Stepwise replacement in a minibinder modelled against a GDSL-like lipase/acylhydrolase

The target was a GDSL-like lipase/acylhydrolase from Peptoniphilus ivorii, possibly one domain of a longer protein. Enzymes of this family typically cleave ester bonds with an active-site serine.

Target sequence: MANIIALGDSYVAGYGVAPSECWVSLLESKLERPIINSGANGAWITEIANNLPEIAPGEIVLALGGCNDLLGGASVETLQRAVAAIRRYVESRRARFLYIVPPVPVIVNEEPFVGISLLDSLREKAIEWDHIAQGLHLEAVLEGSDDLFFDGIHLVPEGHERIADAVYAGGRDRKFW

The binder was a minibinder of 63 residues.

Starting binder sequence: GVRLFPDFFKDGSLLIKVINTDTGAALVKTYDIDDPDYQDKILSDIEDEEMRKKVAKFFEIWN

Structure prediction before any mutation:
């Protein structure tokens, strides 16, 4: 059975939840099949595009990233090119690719992950990205539910559960599993 | 290691930020992607071999 590889940032690494509560782990349980979790806190999708692992034919690559790039001031044009580069690489290796578009951050009054003005700026850029990106849109999956975010950016366990359900369904629709 | 942060803009400019944290070498410069020689100009501005390799790989992957 070909490997499933999850690439990305803190959403993939499971920041703020127990390892068993991360959507990647939940998806493993749904599939009864291991997933290589290559998520790293703080990772940029542009750096992932420049440091891609070896991909074997028949593998499945799930990528969720871009939030840190936007936080660091990267343009949506740059994100579009980075995701396109990853897609081309993965598909040139005769593997399958799904980009998961990060959710739009929410404004929280208590203990935001970053300062409010920066969170506002990130939210504006994330809305722009959500409008143009192609993939599985977590903004739609979470249905704008503010209470799924604990610091304006990262998700409580229920948020990860919704992601796992959506990725499972999206993979079934694409015949990944 | 080498970190590369490219940023493409609507006006056709490309900001290249590339840093070798082992040597301290860095390039932060904007180029015009409509210039047919822009990739060669970027590579010629880089003396650090590992930085040049990273940027060359970036051109290969993103184009």
């Amino acid at each position: 059975m070909a490997n499933i590889i999850a690439l990305g940032d803190s959403y993939v690494a499971g920041y703020g939840v127990a390892p068993s509560e991360c959507w990647v782990s939940l998806l493993e349980s749904k599939l009864e099949r291991p997933i290589i979790n290559s998520g790293a806190n703080g990772a940029w999708i542009t750096e992932i595009a420049n440091n891609l692992p070896e991909i074997a034919p028949g593998e499945i690559v799930l990528a969720l990233g871009g939030c840190n790039d936007l936080l660091g001031g990267a343009s949506v044009e740059t994100l579009q090119r980075a995701v396109a580069a990853i897609r081309r690489y993965v598909e040139s290796r005769r593997a399958r690719f799904l980009y998961i578009v990060p959710p739009v951050p929410v404004i929280v009054n208590e203990e935001p992950f970053v300062g409010i003005s920066l969170l506002d700026s990130l939210r504006e850029k994330a809305i722009e990205w959500d409008h143009i990106a192609q993939g599985l849109h977590l903004e739609a999956v979470l249905e704008g539910s503010d209470d799924l975010f604990f610091d304006g950016i990262h998700l409580v366990p229920e948020g990860h559960e919704r992601i796992a359900d959506a990725v499972y369904a999206g993979g079934r629709d694409r015949k990944f599993w | 290691g080498v970190r590369l942060f490219p940023d493409f803009f609507k006006d056709g400019s490309l900001l290249i930020k590339v840093i070798n944290t082992d040597t301290g070498a860095a390039l932060v410069k904007t180029y015009d992607i409509d210039d047919p020689d822009y990739q060669d100009k970027i590579l010629s501005d880089i003396e650090d071999e590992e930085m040049r390799k990273k940027v060359a790989k970036f051109f290969e992957i993103w184009n």

The site on the target combined helices and loops. One part ran from W44 to L52, another from G73 through the helix carrying E77, T78, R81, A82, A85, R88 and Y89. It offered acidic side chains, basic ones, small alanines and exposed backbone. The starting binder met it with its first strand and the end of its second helix. In the strand, R3 formed a salt bridge with the target's E47, F5 lay against W44, D7 sat over A74 and hydrogen-bonded around S75 and T78, and F8 covered E77 and R81 while its backbone bonded to S75 and T78. In the helix, the backbone of I61 bonded to R88, and W62 filled a surface made by T46, A49, T78, R81, A82 and A85, with a hydrogen bond to N50 and a backbone bond to R88. Computation, not experiment, supplied both the structures and the verdict on whether each replacement strengthened, weakened or left binding unchanged. Each step below was compared with the template, the best design at that point.

Step 1 combined two replacements in the first strand, R to N at position 3 and F to L at position 8. Basically, the pair was predicted to push binding sharply downward, and the template was kept. In the template, R3 paired with the target's E47, and F8 lay against E77 and R81. Neither new side chain could be placed reliably in the model. Asparagine has no charge to offer E47 and leucine has no aromatic ring, which may have contributed, but the step could not divide the loss between them.

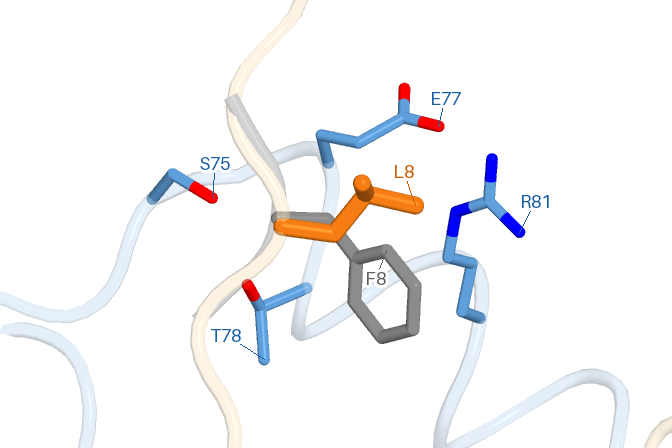
F to L at position 8 of the binder, with the variant laid onto the earlier design's pose: old side chain gray, new one orange, target residues S75, E77, T78 and R81 blue. Only one of the repeated predictions is pictured each time, with dashes for its possible hydrogen bonds; some don't hold up in repeat predictions, and the text doesn't count them.

Step 2 made one replacement, D to N at position 7, also in the first strand. Its effect on the target was a probable improvement, of plain size, and N7 was carried forward. D7 had rested on the target's A74, with side-chain hydrogen bonds to the backbone of S75 and further bonds to S75 and T78. N7 kept all of these and added a bond to the backbone of G73. A likely reason is that a neutral amide can both donate and accept hydrogen bonds, whereas a carboxylate can only accept them.

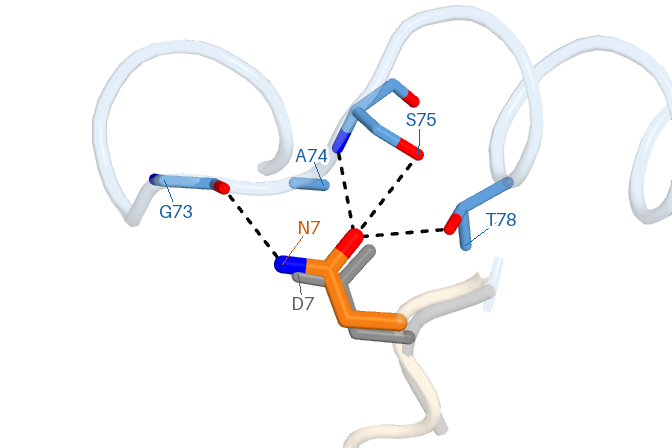
D to N at position 7 of the binder, with target residues G73, A74, S75 and T78.

Step 3 joined K to I at position 10, in a loop, with K to H at position 54, in the second helix. Between variant and template, the predicted advantage in binding went to the template, by a wide margin, and both lysines stayed. K10 had only grazed the target's E128, while K54 had hydrogen-bonded to N51. The modelled positions of I10 and H54 were not dependable. Isoleucine can neither carry charge nor hydrogen-bond through its side chain, so it probably suited an acidic neighbour less well, but the separate effects remained unknown.

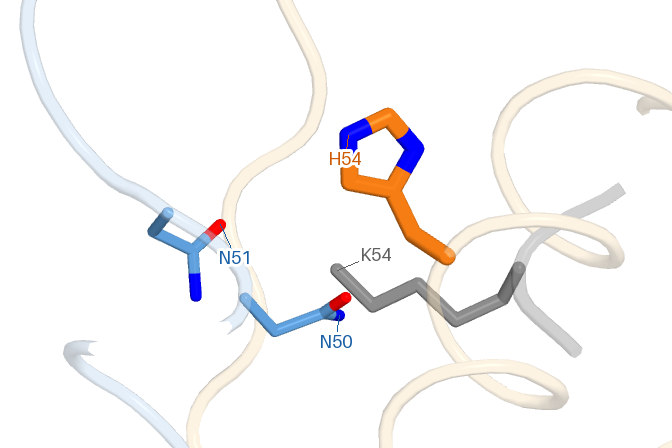
K to H at position 54 of the binder, with target residues N50 and N51.

Step 4 paired Y to F at position 38, in the first helix, with N to F at position 63, the last residue of the chain. Basically, this pair was predicted to push binding upward, by a plain margin, and both phenylalanines entered the template. Position 38 had no steady contact with the target before or after. N63 had lightly touched the target's R88, and F63 lightly touched R81 as well. The larger aromatic side chain may have helped at that edge, though the credit could not be assigned to either replacement.

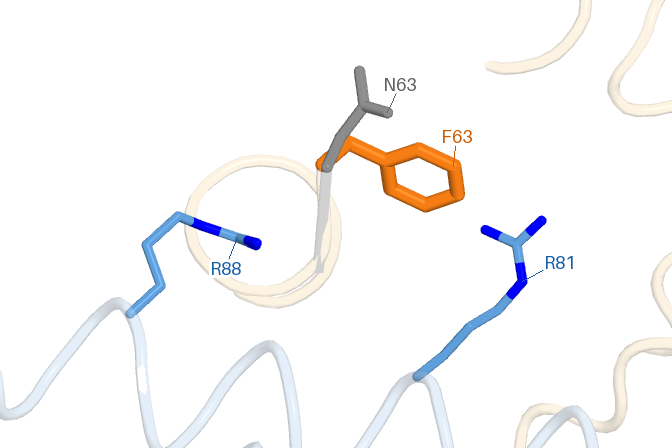
N to F at position 63 of the binder, with target residues R81 and R88.

Step 5 combined R to S at position 3 with F to K at position 63. The effect on the target was a probable impairment, plain rather than large, and the template was retained. S3 had no steady contact where R3 had held its salt bridge with the target's E47. K63 still brushed R88 but no longer R81. Elsewhere, F5 lost its contact with E47 and K54 its hydrogen bond to N51. Serine cannot replace arginine's charge, and a lysine beside two arginines probably met some repulsion; the two effects were not separated.

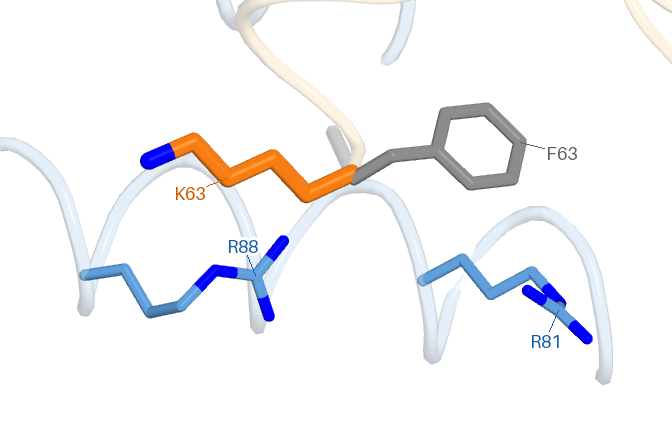
F to K at position 63 of the binder, with target residues R81 and R88.

Step 6 tested K to W at position 57, in the second helix. Set against the template for predicted binding, the variant came out about level, and K57 was kept. The lysine had made no steady contact with the target. The tryptophan lay against N50 and Y89 and hydrogen-bonded to the backbone of N50, and the backbone of L4 also gained a bond to N50. These added contacts did not translate into a predicted gain, and the model gave no clear reason why.

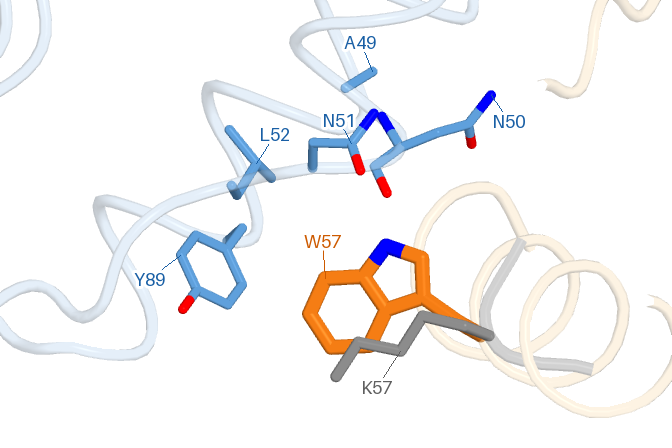
K to W at position 57 of the binder, with target residues A49, N50, N51, L52 and Y89.

Step 7 replaced F with Q at position 63, on its own. Basically, the replacement was predicted to push binding steeply downward, so F63 stayed. The phenylalanine had made only light contact with the target's R81 and R88, and the glutamine made no steady contact at all. The loss of an aromatic surface beside the arginines may have mattered, but such slight contacts do not by themselves account for so large a drop.

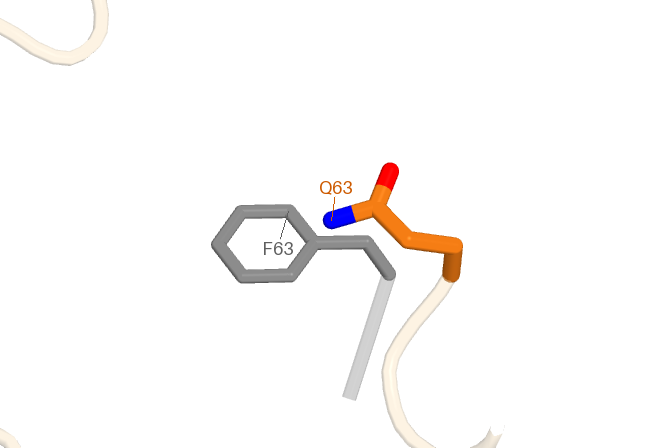
F to Q at position 63, with the old binder laid onto the new pose and no target residue close enough to be drawn.

Step 8 changed two aromatics of the first strand, F to V at position 5 and F to Q at position 8. The effect on the target was a probable impairment, and a large one; the template was left as it was. F5 had lain against the target's W44 and E47, and F8 against T78 and R81, with its backbone bonded to S75 and T78. Neither substitute had a trustworthy position in the model. Both replacements removed an aromatic ring, which probably cost contact area, but their shares could not be told apart.

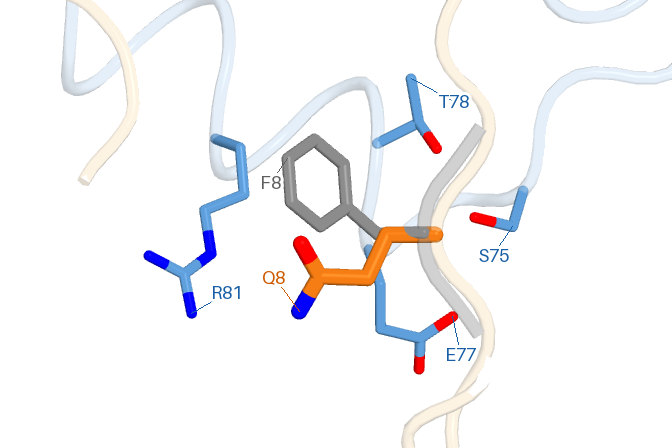
F to Q at position 8 of the binder, with target residues S75, E77, T78 and R81.

Step 9 returned to the same two positions with F to M at position 5 and F to N at position 8. Between variant and template, the predicted advantage in binding lay heavily with the template, which kept both phenylalanines. The contacts at stake were those with W44 and E47 for F5, and with T78, R81 and S75 for F8. Again the modelled placements were too uncertain to read. Methionine is sizeable and nonpolar but not aromatic, and asparagine is small and polar, so neither closely matched what it replaced.

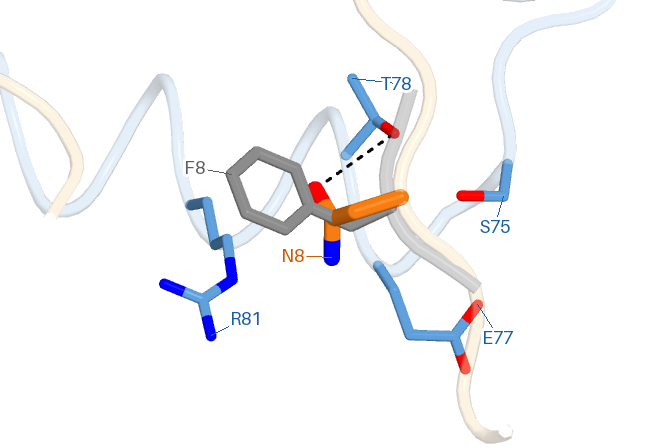
F to N at position 8 of the binder, with target residues S75, E77, T78 and R81.

Step 10 combined N to D at position 7 with F to L at position 58, in the second helix. Basically, the pair was predicted to push binding strongly downward, and neither replacement was adopted. D7 kept its place on the target's A74 and its hydrogen bonds with S75 and T78, but lost the one to the backbone of G73. L58 touched N50 as lightly as F58 had. The lost hydrogen bond may explain part of the decline; the unchanged contact at position 58 left the rest unexplained.

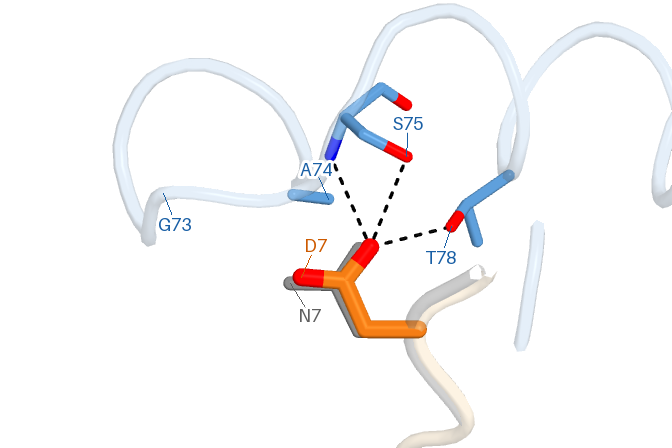
N to D at position 7 of the binder, with target residues G73, A74, S75 and T78.

Step 11 joined R to E at position 3 with I to M at position 61, in the second helix. The effect on the target was a probable impairment of large size, and the template did not change. R3 had held the target's E47 in a salt bridge; I61 had lain against Y89, with its backbone bonded to R88. The model placed neither new residue with confidence. A glutamate facing E47 would be expected to repel it, although the part played by methionine could not be isolated.

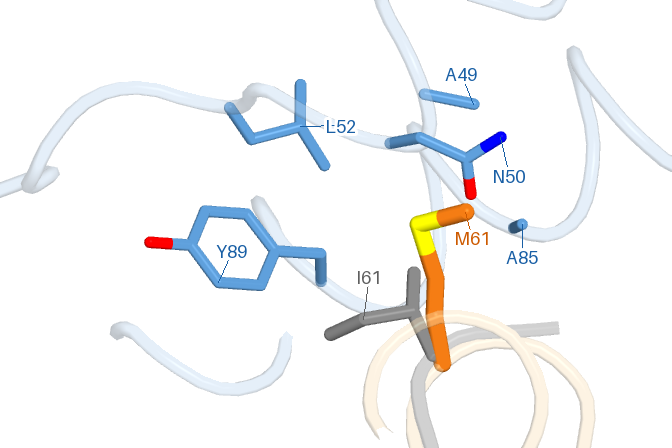
I to M at position 61 of the binder, with the variant laid onto the earlier design's pose and target residues A49, N50, L52, A85 and Y89.

Step 12 made N to D at position 7 the only change. Between variant and template, the predicted advantage in binding went to the template, by a plain margin, and N7 was kept. As in step 10, the aspartate lost the bond to the backbone of the target's G73 and preserved the other contacts. This isolated the preference for the amide at position 7. The decline was smaller than in step 10, which suggests that leucine at position 58 had added to the loss there.

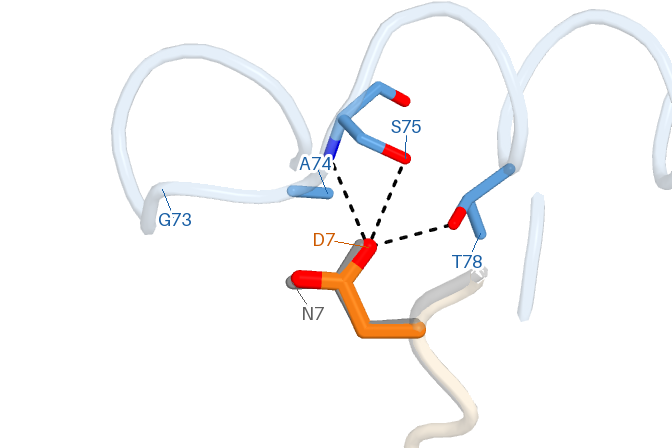
N to D at position 7 of the binder, tested alone, with target residues G73, A74, S75 and T78.

Step 13 combined F to V at position 8 with I to V at position 33, in a loop. Basically, the two together were predicted to push binding far downward, and the template stood. V8 kept the backbone bonds to the target's S75 and T78 and still reached R81, but no longer covered T78. V33 lost the light touch that I33 had made on R81, and W62 lost its backbone bond to R88. Valine is smaller than either residue it replaced, so reduced contact is a plausible cause, shared in unknown proportion.

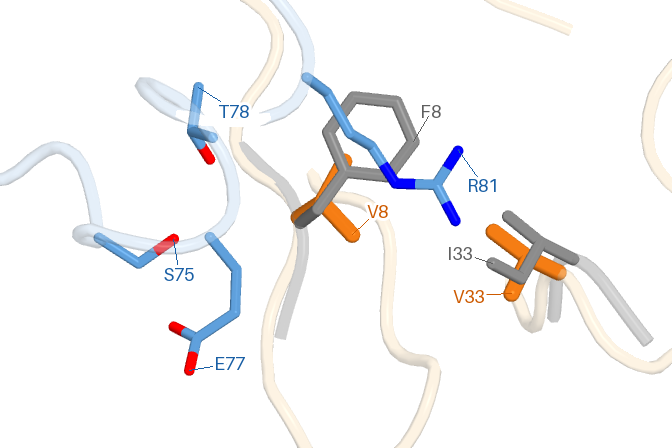
F to V at position 8 and I to V at position 33 of the binder, with target residues S75, E77, T78 and R81.

Step 14 paired L to N at position 4, in the first strand, with F to W at position 63. The effect on the target was a probable impairment, again large, and both original residues remained. L4 had lightly touched the target's E47 and N50, and F63 had lightly touched R81 and R88. Neither replacement was placed reliably. Asparagine is polar where leucine is greasy, which may have counted against it, while tryptophan at least retained aromaticity; the contacts did not show which change did the harm.

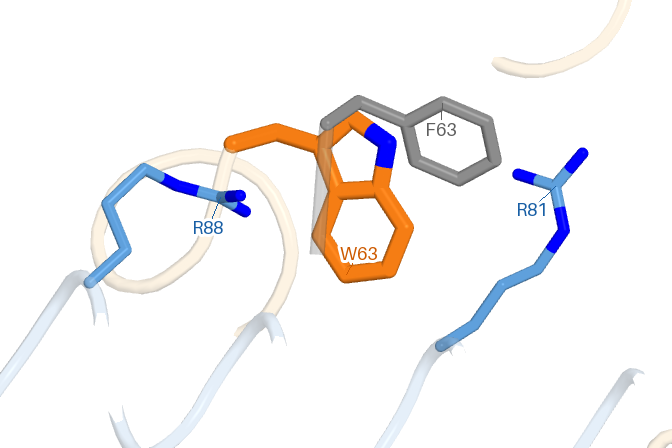
F to W at position 63 of the binder, with the variant laid onto the earlier design's pose and target residues R81 and R88.

Step 15 replaced W with Q at position 62, near the end of the second helix. Between variant and template, the predicted advantage in binding was strongly with the template, and W62 was kept. The tryptophan had covered the target's T46, A49, N50, T78, R81, A82 and A85, besides hydrogen-bonding to N50 and, through its backbone, to R88. No dependable position emerged for the glutamine. It can still hydrogen-bond, but it lacks the broad aromatic surface, which is probably what the site missed.

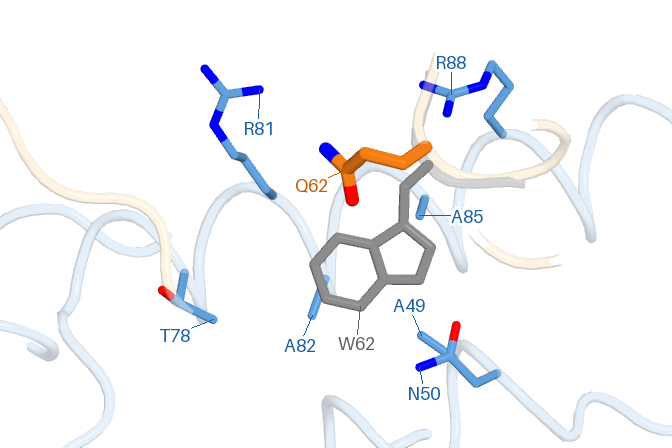
W to Q at position 62 of the binder, with the variant laid onto the earlier design's pose and target residues A49, N50, T78, R81, A82, A85 and R88.

Step 16 tried W to T at the same position, 62. Basically, this replacement too was predicted to push binding far downward, and the tryptophan stayed. The same broad set of target contacts was at stake, from T46 to R88, and the threonine had no reliable placement among them. Threonine is much smaller than tryptophan and would be expected to leave most of that surface uncovered.

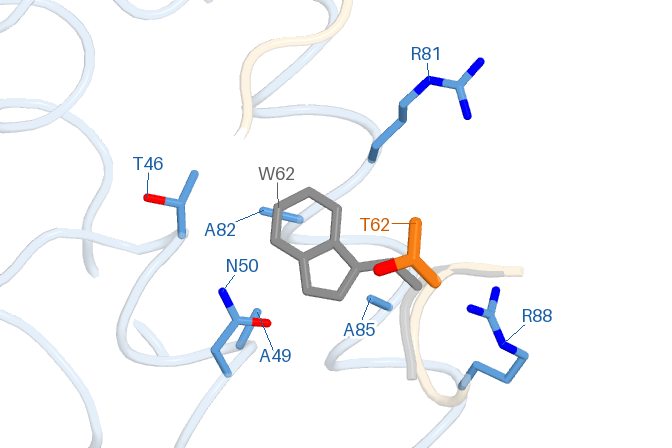
W to T at position 62 of the binder, with the variant laid onto the earlier design's pose and target residues T46, A49, N50, R81, A82, A85 and R88.

Step 17 introduced two glutamates, V to E at position 28, in the third strand, and I to E at position 33, in a loop. The effect on the target was a probable improvement, of plain size, and both glutamates joined the template. Position 28 had no steady contact with the target in either form. At position 33, a light touch on R81 became a salt bridge. Opposite charges plausibly made E33 the better partner for that arginine, though the contribution of E28 was not tested separately.

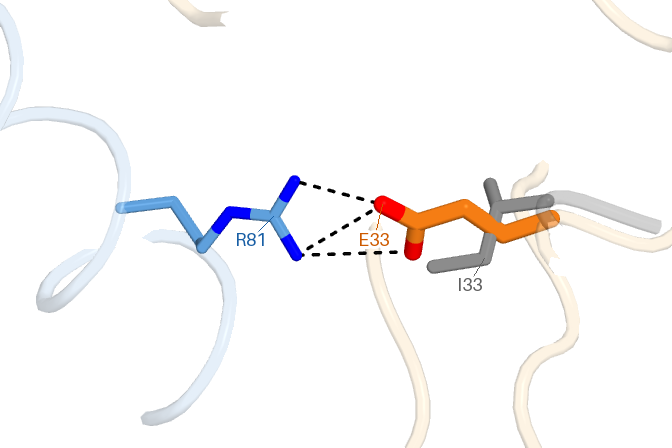
I to E at position 33 of the binder, with target residue R81.

Step 18 combined R to N at position 3 with I to F at position 61. Between variant and template, the predicted advantage in binding fell to the template by a wide margin, and both residues were retained. N3 lost the salt bridge with the target's E47, while F61 kept the backbone bond to R88. Losses spread further: F5 left E47, K54 lost its bond to the backbone of N50, and W62 its contact with N50. The missing charge at position 3 probably contributed, but the bulkier residue at 61 may have as well.

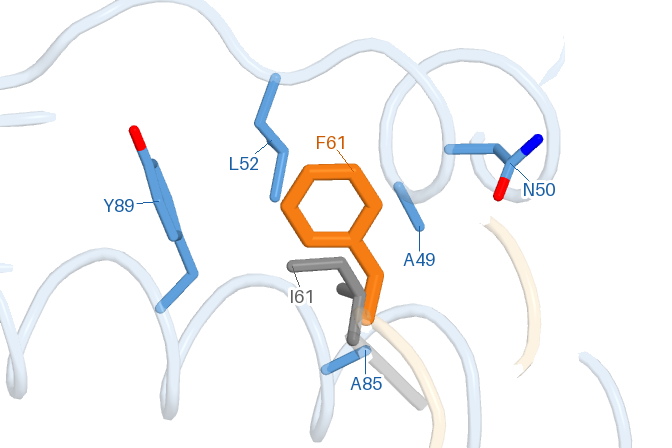
I to F at position 61 of the binder, with target residues A49, N50, L52, A85 and Y89.

Step 19 replaced F with L at two positions, 8 and 63. Basically, the pair was predicted to push binding markedly downward, and the template was unchanged. L8 kept its backbone bonds to the target's S75 and T78 and its contact with T78 and R81, but lost E77. L63 touched R81 and no longer R88. Some contacts appeared elsewhere, including one between F9 and S75, while K54 and W62 each lost one with N50. Leucine is nonpolar but not aromatic, so the loss of two rings is a reasonable, if unproven, explanation.

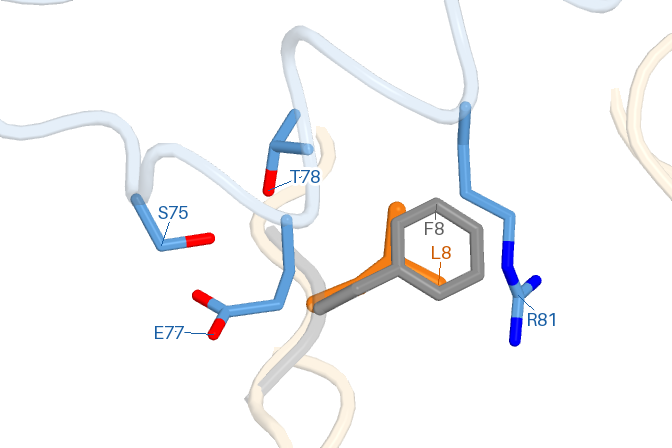
F to L at position 8 of the binder, with target residues S75, E77, T78 and R81.

The best design overall was therefore the template formed at step 17. It differed from the starting binder by D to N at position 7, V to E at 28, I to E at 33, Y to F at 38 and N to F at 63, and was predicted to bind far better than the start.

Final binder sequence: GVRLFPNFFKDGSLLIKVINTDTGAALEKTYDEDDPDFQDKILSDIEDEEMRKKVAKFFEIWF

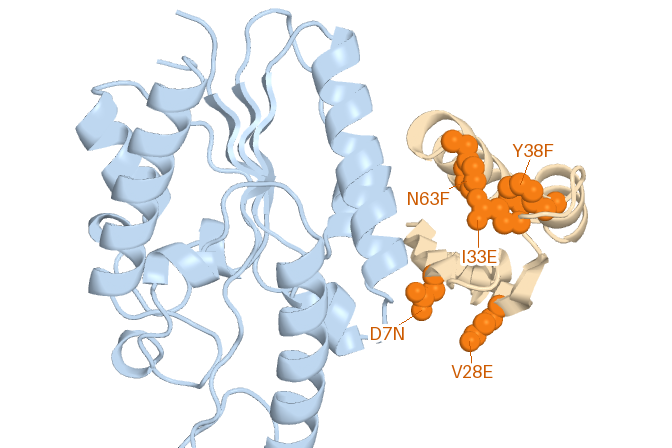
The whole final complex, with the target in pale blue, the binder in pale orange and the side chains that differ from the start shown as orange spheres.

Taken together, the predictions favored a binder that covers this site with aromatic side chains and places charge and hydrogen-bonding groups precisely around them. The clearest requirement was at position 62, where a tryptophan lay over the target's T46, A49, R81, A82 and A85; glutamine and threonine, each tested alone, were both predicted to be far worse. Position 7 called for asparagine over aspartate, a preference seen in both directions and accompanied by the bond to the backbone of G73. Position 63 favored phenylalanine over glutamine when tested alone, and the paired steps with lysine, tryptophan and leucine gave no reason to abandon it, although its contacts were too light to explain its apparent importance.

Other lessons carry more doubt because the replacements came in pairs. Phenylalanine at position 8 appeared to suit the surface around E77, T78 and R81, since every step that replaced it fared far worse. Phenylalanine at position 5, beside W44 and E47, followed the same pattern in two steps. Arginine at position 3 matched the acidic E47, and no step that removed it did well. Glutamate at position 33 matched the basic R81, within a pair that was predicted to help. Isoleucine at 61 and the lysines at 10 and 54 were also best left alone on this evidence.

What the predictions warned against was trimming the aromatic residues, putting polar side chains in their place, or giving up the charge opposite E47. They also cautioned against counting contacts as gains in themselves: tryptophan at position 57 added several and was predicted to change almost nothing.